Antibody variants against a bacterial CHC2 zinc finger domain

The surface covered by this antibody was a patch of beta strands and adjoining loops on a bacterial CHC2 zinc finger domain-containing protein. It offered aromatic and aliphatic side chains, several positive charges and a glycine-rich stretch.

Our target: IPERFLDELIARTDLVDLVSESVHLTKKGSSYWGCCPFHSEKTPSFHVVPDRQIYKCFGCGKGGGAINFVMELENLSFREA

Our starting antibody Fv: VH: QVQLQESGPGLVKPSQTLSLTCSFSGFSLSTLSRGVGWIRQPSGKGLEWLAHITYKDNKMYNPSLKSRLTISKDTSKNQVSLKITSVTAADTAVYFCAHGNAEKFAFDYWGQGTLVTVSS VL: DIQMTQSTSSLSASVGDRVTITCRASQSILRVLNWYQQKPGKAVKLLIYYADKLQSGVPSRFSGSGSGTDYTLTISSLQQEDFATYFCQQDIDKYYTFGQGTKLEIK

Here is the predicted structure of the unmutated complex.
Amino acid sequence: IPERFLDELIARTDLVDLVSESVHLTKKGSSYWGCCPFHSEKTPSFHVVPDRQIYKCFGCGKGGGAINFVMELENLSFREA
Amino acid sequence: QVQLQESGPGLVKPSQTLSLTCSFSGFSLSTLSRGVGWIRQPSGKGLEWLAHITYKDNKMYNPSLKSRLTISKDTSKNQVSLKITSVTAADTAVYFCAHGNAEKFAFDYWGQGTLVTVSS
Amino acid sequence: DIQMTQSTSSLSASVGDRVTITCRASQSILRVLNWYQQKPGKAVKLLIYYADKLQSGVPSRFSGSGSGTDYTLTISSLQQEDFATYFCQQDIDKYYTFGQGTKLEIK
Repeated sequence: IPERFLDELIARTDLVDLVSESVHLTKKGSSYWGCCPFHSEKTPSFHVVPDRQIYKCFGCGKGGGAINFVMELENLSFREA
Repeated sequence: QVQLQESGPGLVKPSQTLSLTCSFSGFSLSTLSRGVGWIRQPSGKGLEWLAHITYKDNKMYNPSLKSRLTISKDTSKNQVSLKITSVTAADTAVYFCAHGNAEKFAFDYWGQGTLVTVSS
Repeated sequence: DIQMTQSTSSLSASVGDRVTITCRASQSILRVLNWYQQKPGKAVKLLIYYADKLQSGVPSRFSGSGSGTDYTLTISSLQQEDFATYFCQQDIDKYYTFGQGTKLEIK
């Protein structure tokens, strides 16, 4: 499967659904919160905004869309290997 | 209704520690999605973000300055403090604190700023 | 880190003019781009967030647009009170970074 096609498929995926596969999210108001998968934390600082399909961690500063989320998880998995 | 006000020493000598306080009202740092950031502006120059603290005491620092910065909060007093160690003339600036709104991804309300001059 | 560039450091314009200020990011910021106004002696004011959303209390003559790396702030009919410096800022992936500012002078 061409890498460009895979990127398009990821970009069309609902971000809340995608993140929920890795992070327990709790809805608070119009957005979702959970513990960031990219660094260790005990309290939620990871924020997903469904209206804009973006996330941001207020602990480590990482943010982006669906493609960025997948890339950051792959980068984290690579480092741990 | 969100209001912030900075206070600081005005004049600081080189090598000393600069201490700043942000007093705020109209929100609480015990509330989800809220934070306070510090931004500075040397005379005639642009804006530089320094640090950010959230409702859960998560702290972020500008990496170029991280070793010199300490941010803290006193939620019961609605105050946030910033310390900058080992100051030089390059730290002369107007210092702002600002309300961080996680839902807007923006600093949506700012204080008026306080000038700090580093001079012998 | 994501660098924000405002290539024009100052602009002069007359009351009533349409003014456009540009901002470029060193990489895509997914429209998480804010515009701030700074007037001498006053607190910095948020104008636009998410590239095109108007902050409460900001006049409708201000608007934003753009995507990817290129963003603009537009003032549709310049007023005397719009004399100020305008900064763009990204808040998406890395630590918060600002453009250098564009000073708007009214003739």

Every structure and binding outcome here was computed, and none was measured. Numbering is sequential along each chain. Antibody residues are labelled heavy or light, and all others belong to the target. Each design was made from the running best, initially the starting antibody.

We began with heavy F105W + light Y96V: predicted binding went down. Heavy Phe105 had rested against Val49, Ile54, Tyr55 and Lys56, while light Tyr96 only grazed Lys56. The variant could not be placed reliably on the target. Tryptophan may have been too bulky, but either mutation could have been responsible.

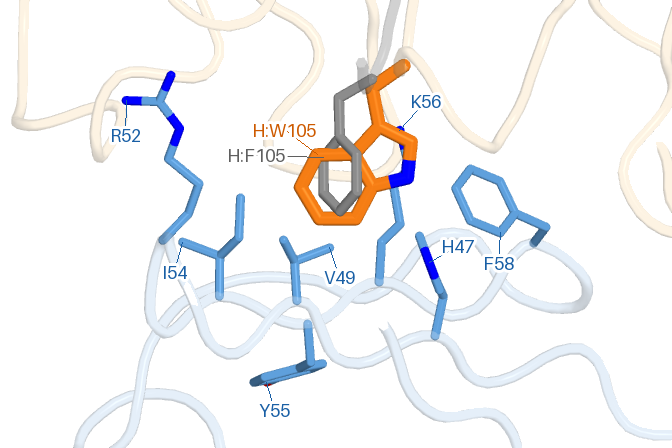
Heavy F105W near Val49, Ile54 and Lys56, with the old side chain gray, the new one orange and target residues blue. Throughout, dashed lines are the polar contacts of just the one model drawn; some don't hold up in repeat predictions, and the text doesn't count them.

In terms of predicted binding, heavy S33G made the antibody far superior to the running best. The serine, in CDR-H1, had leaned on the target's Trp33, which glycine hardly reached. Elsewhere, heavy Glu103 gained a hydrogen bond to Ser30, heavy Phe105 met His47, and light Asp93 made a backbone hydrogen bond to Lys56. Removing the side chain perhaps let the other loops settle closer. This mutation was carried forward.

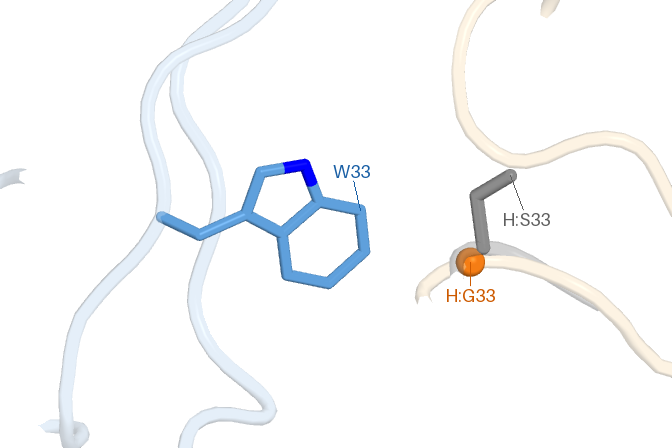
Heavy S33G beside the target's Trp33.

Next the antibody was modified through heavy Y55M + light K94S, and its predicted affinity fell. Heavy Tyr55 had touched Trp33 and hydrogen bonded to the backbone of Pro44, whereas methionine merely brushed Thr43. Neighbouring heavy Lys56 lost its bonds to Glu41 and Thr43. Light Ser94 added a backbone hydrogen bond with Gly61, apparently too little to offset a loosened CDR-H2.

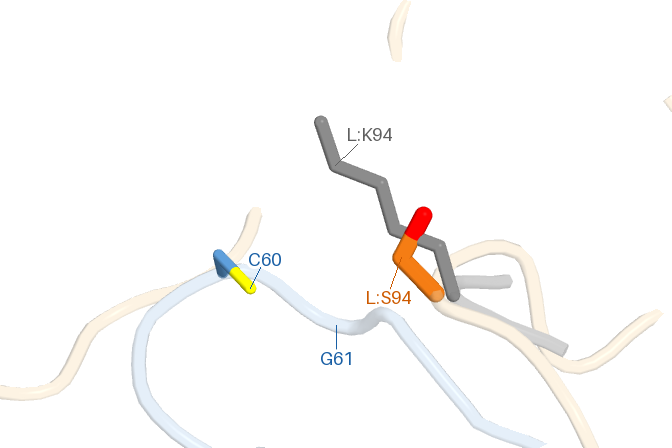
Light K94S beside Cys60 and Gly61.

In comparison to the running best, the design carrying heavy K56N + light K94F showed essentially no change in computed affinity. Heavy Asn56 gave up lysine's salt bridge with Glu41 but hydrogen bonded to Thr43 and Ser45, and heavy Asn58 also bonded to Ser45. Light Phe94 stayed against Gly61 and added a backbone hydrogen bond, while contacts with His47 and Arg52 were lost elsewhere. Gains and losses seemed to cancel, and neither mutation was kept.

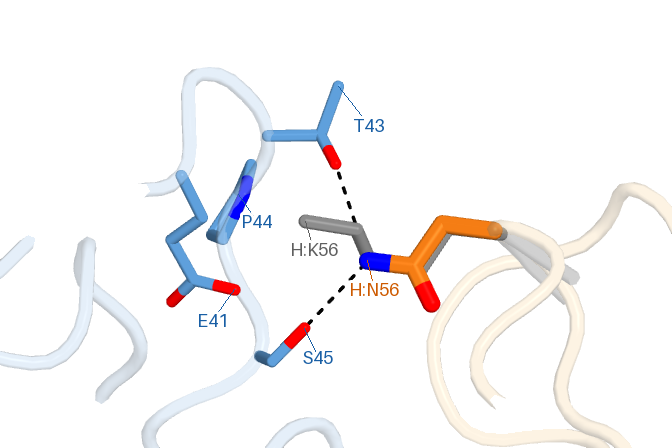
Heavy K56N with Glu41, Thr43, Pro44 and Ser45.

When heavy L32F was introduced into the running best, modelled binding was greatly weakened. Phenylalanine lay against Lys28 and Trp33 just as leucine had, and light Tyr50 even gained a backbone hydrogen bond to Arg52. The contacts did not explain the loss, although a rigid ring may have fitted less comfortably than leucine.

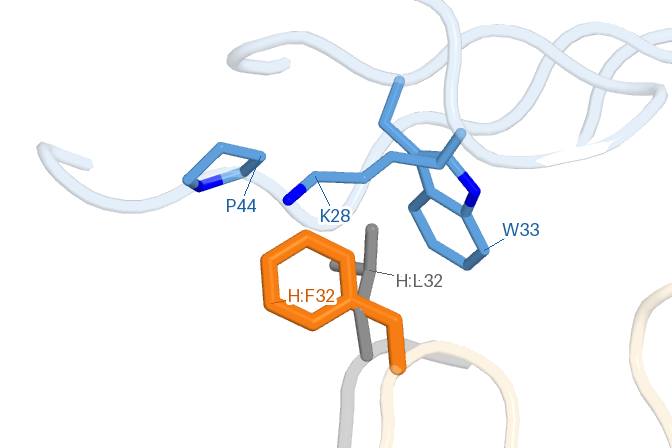
Heavy L32F with Lys28, Trp33 and Pro44.

According to the prediction, the heavy G33F + heavy E103Q variant bound far worse than the running best. Heavy Gly33 had skimmed the target's Trp33, and heavy Glu103 had hydrogen bonded to Ser30. No dependable structure emerged for the new complex. Since even serine had done much worse than glycine, crowding by phenylalanine was plausible, though the lost charge may also have mattered.

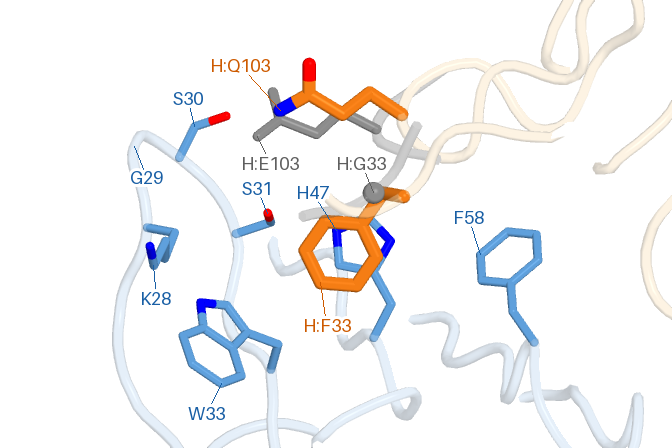
Heavy G33F + heavy E103Q near Ser30, Ser31, Trp33 and His47.

Then came heavy L32W: predicted binding went down sharply. Tryptophan retained leucine's partners, Lys28 and Trp33, but heavy Tyr55 lost its hydrogen bond to Pro44, and heavy Lys56 lost its links to Glu41 and the Thr43 backbone. Extra bulk in one loop appeared to dislodge the next.

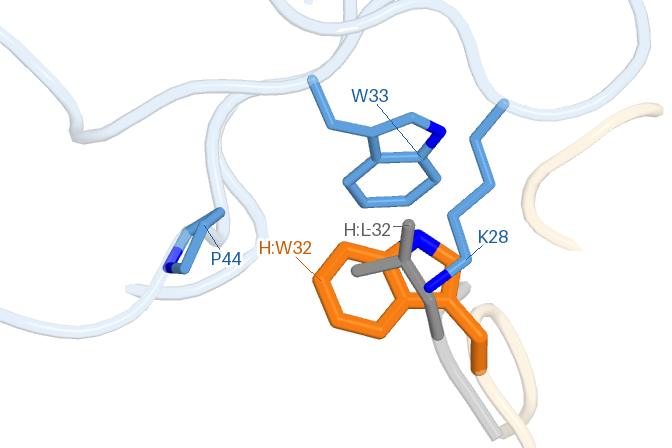
Heavy L32W with Lys28, Trp33 and Pro44.

As for expected binding, heavy L32D + light R31W made the antibody far inferior to the running best. The mutations removed both leucine's contact with Lys28 and Trp33 and a positive charge near Arg52, and the resulting binding geometry was uncertain. Any relief from repulsion may have been outweighed by the cost of burying aspartate against Trp33, but the effects were not separated.

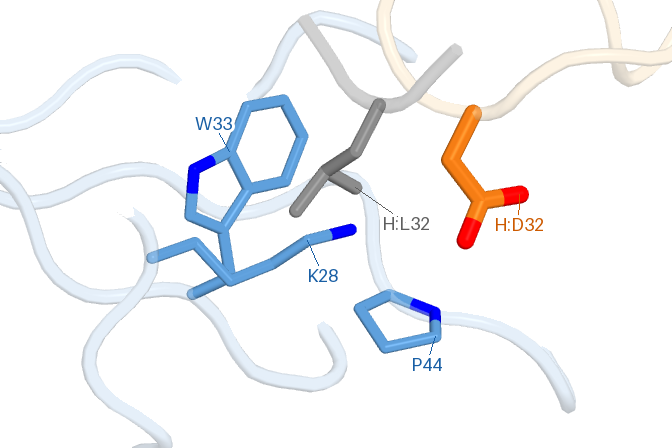
Heavy L32D with Lys28, Trp33 and Pro44.

Through heavy L32Y + light I92H the antibody was altered again, and its computed affinity fell steeply. Heavy Leu32 had covered Lys28 and Trp33, and light Ile92 had lain over Gly63 and Gly64. With both aliphatic side chains replaced by more polar rings, the model gave no trustworthy arrangement, and this design alone could not apportion the loss.

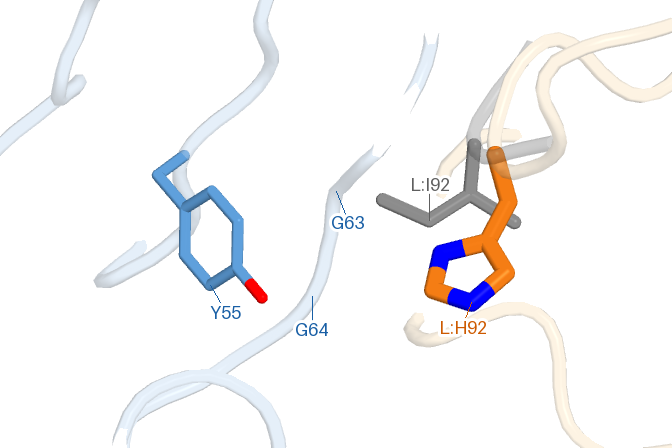
Light I92H with Tyr55, Gly63 and Gly64.

Compared with the running best, the design carrying only light I92H showed a large loss of predicted affinity. Its position on the target was again unresolved, so this mutation was sufficient to do the damage. Gly63 and Gly64, lacking side chains, offered bare backbone that isoleucine probably covered better than a polar imidazole could.

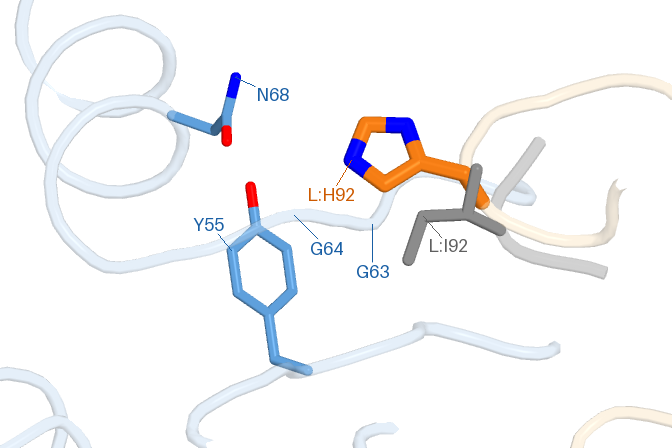
Light I92H with Tyr55, Gly63, Gly64 and Asn68.

When light K94F was introduced by itself, modelled binding was severely weakened. Lysine had rested on Gly61, and the phenylalanine variant could not be confidently positioned. Recall that the same mutation had been tolerated alongside heavy K56N. That suggested the asparagine had compensated for it, and that a neutral pair could conceal a harmful member.

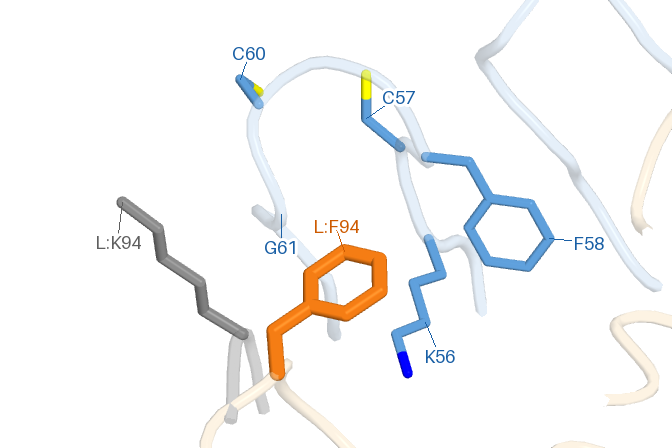
Light K94F near Lys56, Phe58, Cys60 and Gly61.

By the prediction, the heavy L32I + light Y50I variant bound much worse than the running best. Heavy Ile32 kept Trp33 but lost Lys28, and light Ile50 kept Arg52 but lost Ile54. Heavy Tyr55 also left Trp33, and heavy Glu103 lost its bond to Ser30. Isoleucine, branching close to the backbone, may have lacked the shape or reach to span both partners at either site.

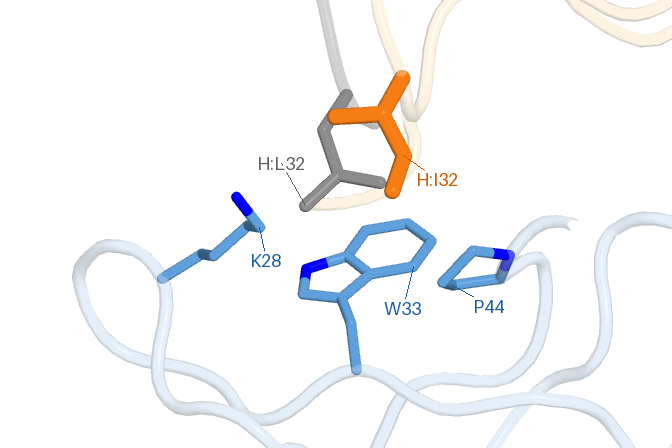
Heavy L32I with Lys28, Trp33 and Pro44.

Then came heavy Y55W + heavy K56N: predicted binding went up. Tryptophan surrendered tyrosine's hydrogen bond to Pro44 but spread across Trp33, Ser45 and Phe58. Asparagine kept a hydrogen bond to Thr43 without the salt bridge to Glu41. Meanwhile heavy Glu103 switched from Ser30 to Ser31, and heavy Phe105 left His47. Broader aromatic contact beside a compact polar neighbour plausibly outweighed the lost bonds. Both mutations were carried forward, with the credit belonging to the pair.

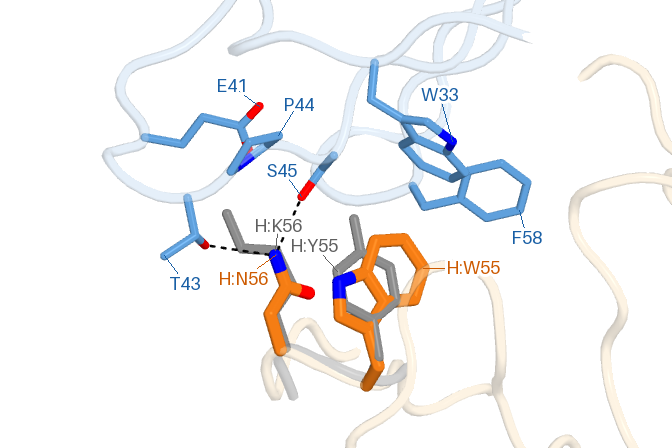
Heavy Y55W + heavy K56N with Trp33, Glu41, Thr43, Ser45 and Phe58.

In terms of computed binding, heavy G33N + light L30F made the antibody inferior to the new running best. Asparagine hydrogen bonded to Trp33, which glycine had scarcely met, and phenylalanine added Asn68 to leucine's contacts with Ile54 and Gly64. However, heavy Trp55 came away from Phe58, light Val32 from Ile54, and light Lys53 from Arg52. The larger side chains may have won local contacts by propping the interface apart.

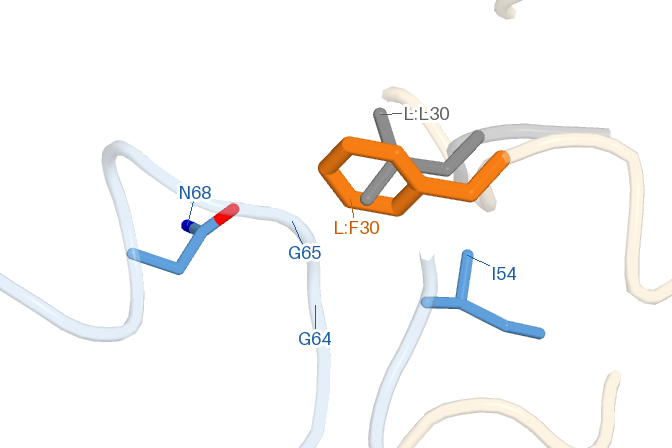
Light L30F with Ile54, Gly64, Gly65 and Asn68.

The antibody was then modified through heavy F105L + light D91P, and its predicted affinity rose. Where phenylalanine had touched Val49, Ile54 and Lys56, leucine sat against Lys56 and Phe58. Proline lost aspartate's salt bridge with Lys56 but preserved the backbone hydrogen bond. Light Tyr96 also lost its bond to Lys56, while light Ile92 and light Tyr50 gained backbone hydrogen bonds to Lys56 and Arg52, respectively. Proline may have steadied CDR-L3 while leucine eased the fit, though neither was tested alone. Both were kept.

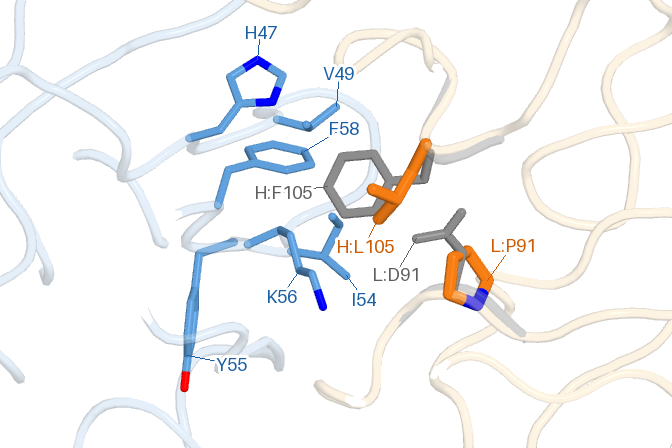
Heavy F105L + light D91P with Val49, Ile54, Lys56 and Phe58.

That design was the best overall, predicted to bind far better than the start. It carried heavy S33G + heavy Y55W + heavy K56N + heavy F105L + light D91P.

Its sequence: VH: QVQLQESGPGLVKPSQTLSLTCSFSGFSLSTLGRGVGWIRQPSGKGLEWLAHITWNDNKMYNPSLKSRLTISKDTSKNQVSLKITSVTAADTAVYFCAHGNAEKLAFDYWGQGTLVTVSS VL: DIQMTQSTSSLSASVGDRVTITCRASQSILRVLNWYQQKPGKAVKLLIYYADKLQSGVPSRFSGSGSGTDYTLTISSLQQEDFATYFCQQPIDKYYTFGQGTKLEIK

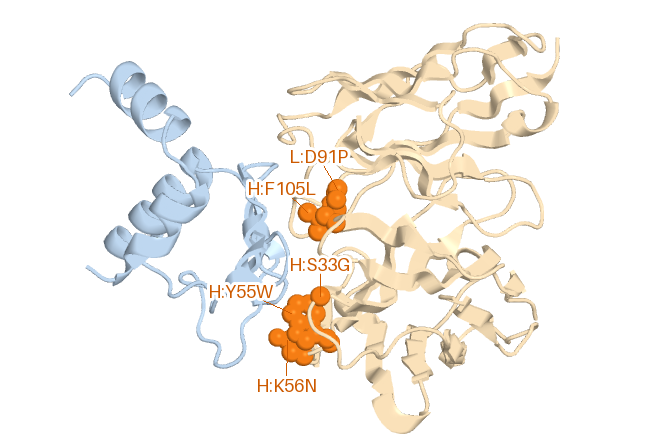
The whole final complex, with the target pale blue, the antibody pale orange and side chains that differ from the start as orange spheres.

So what did this target want? Around its Trp33 and Phe58, the predictions favored closely fitted nonpolar side chains: leucine at heavy 32, room left by glycine at heavy 33, and tryptophan at heavy 55 paired with asparagine at heavy 56. Nearby, heavy Glu103 supplied hydrogen bonds to Ser31 and His47. Around Lys56, they favored leucine at heavy 105 together with proline at light 91, and backbone hydrogen bonds from light 91 through 93. Light Ile92 covered the glycines, while light Leu30, light Val32 and light Tyr50 gathered around Ile54.

The predictions argued against rings at heavy 32, histidine at light 92 and phenylalanine introduced alone at light 94. Every side chain tried at heavy 33 also fared worse than glycine, though only serine was compared in isolation. Overall, they favored a fit that kept all the loops seated, even at the price of a salt bridge.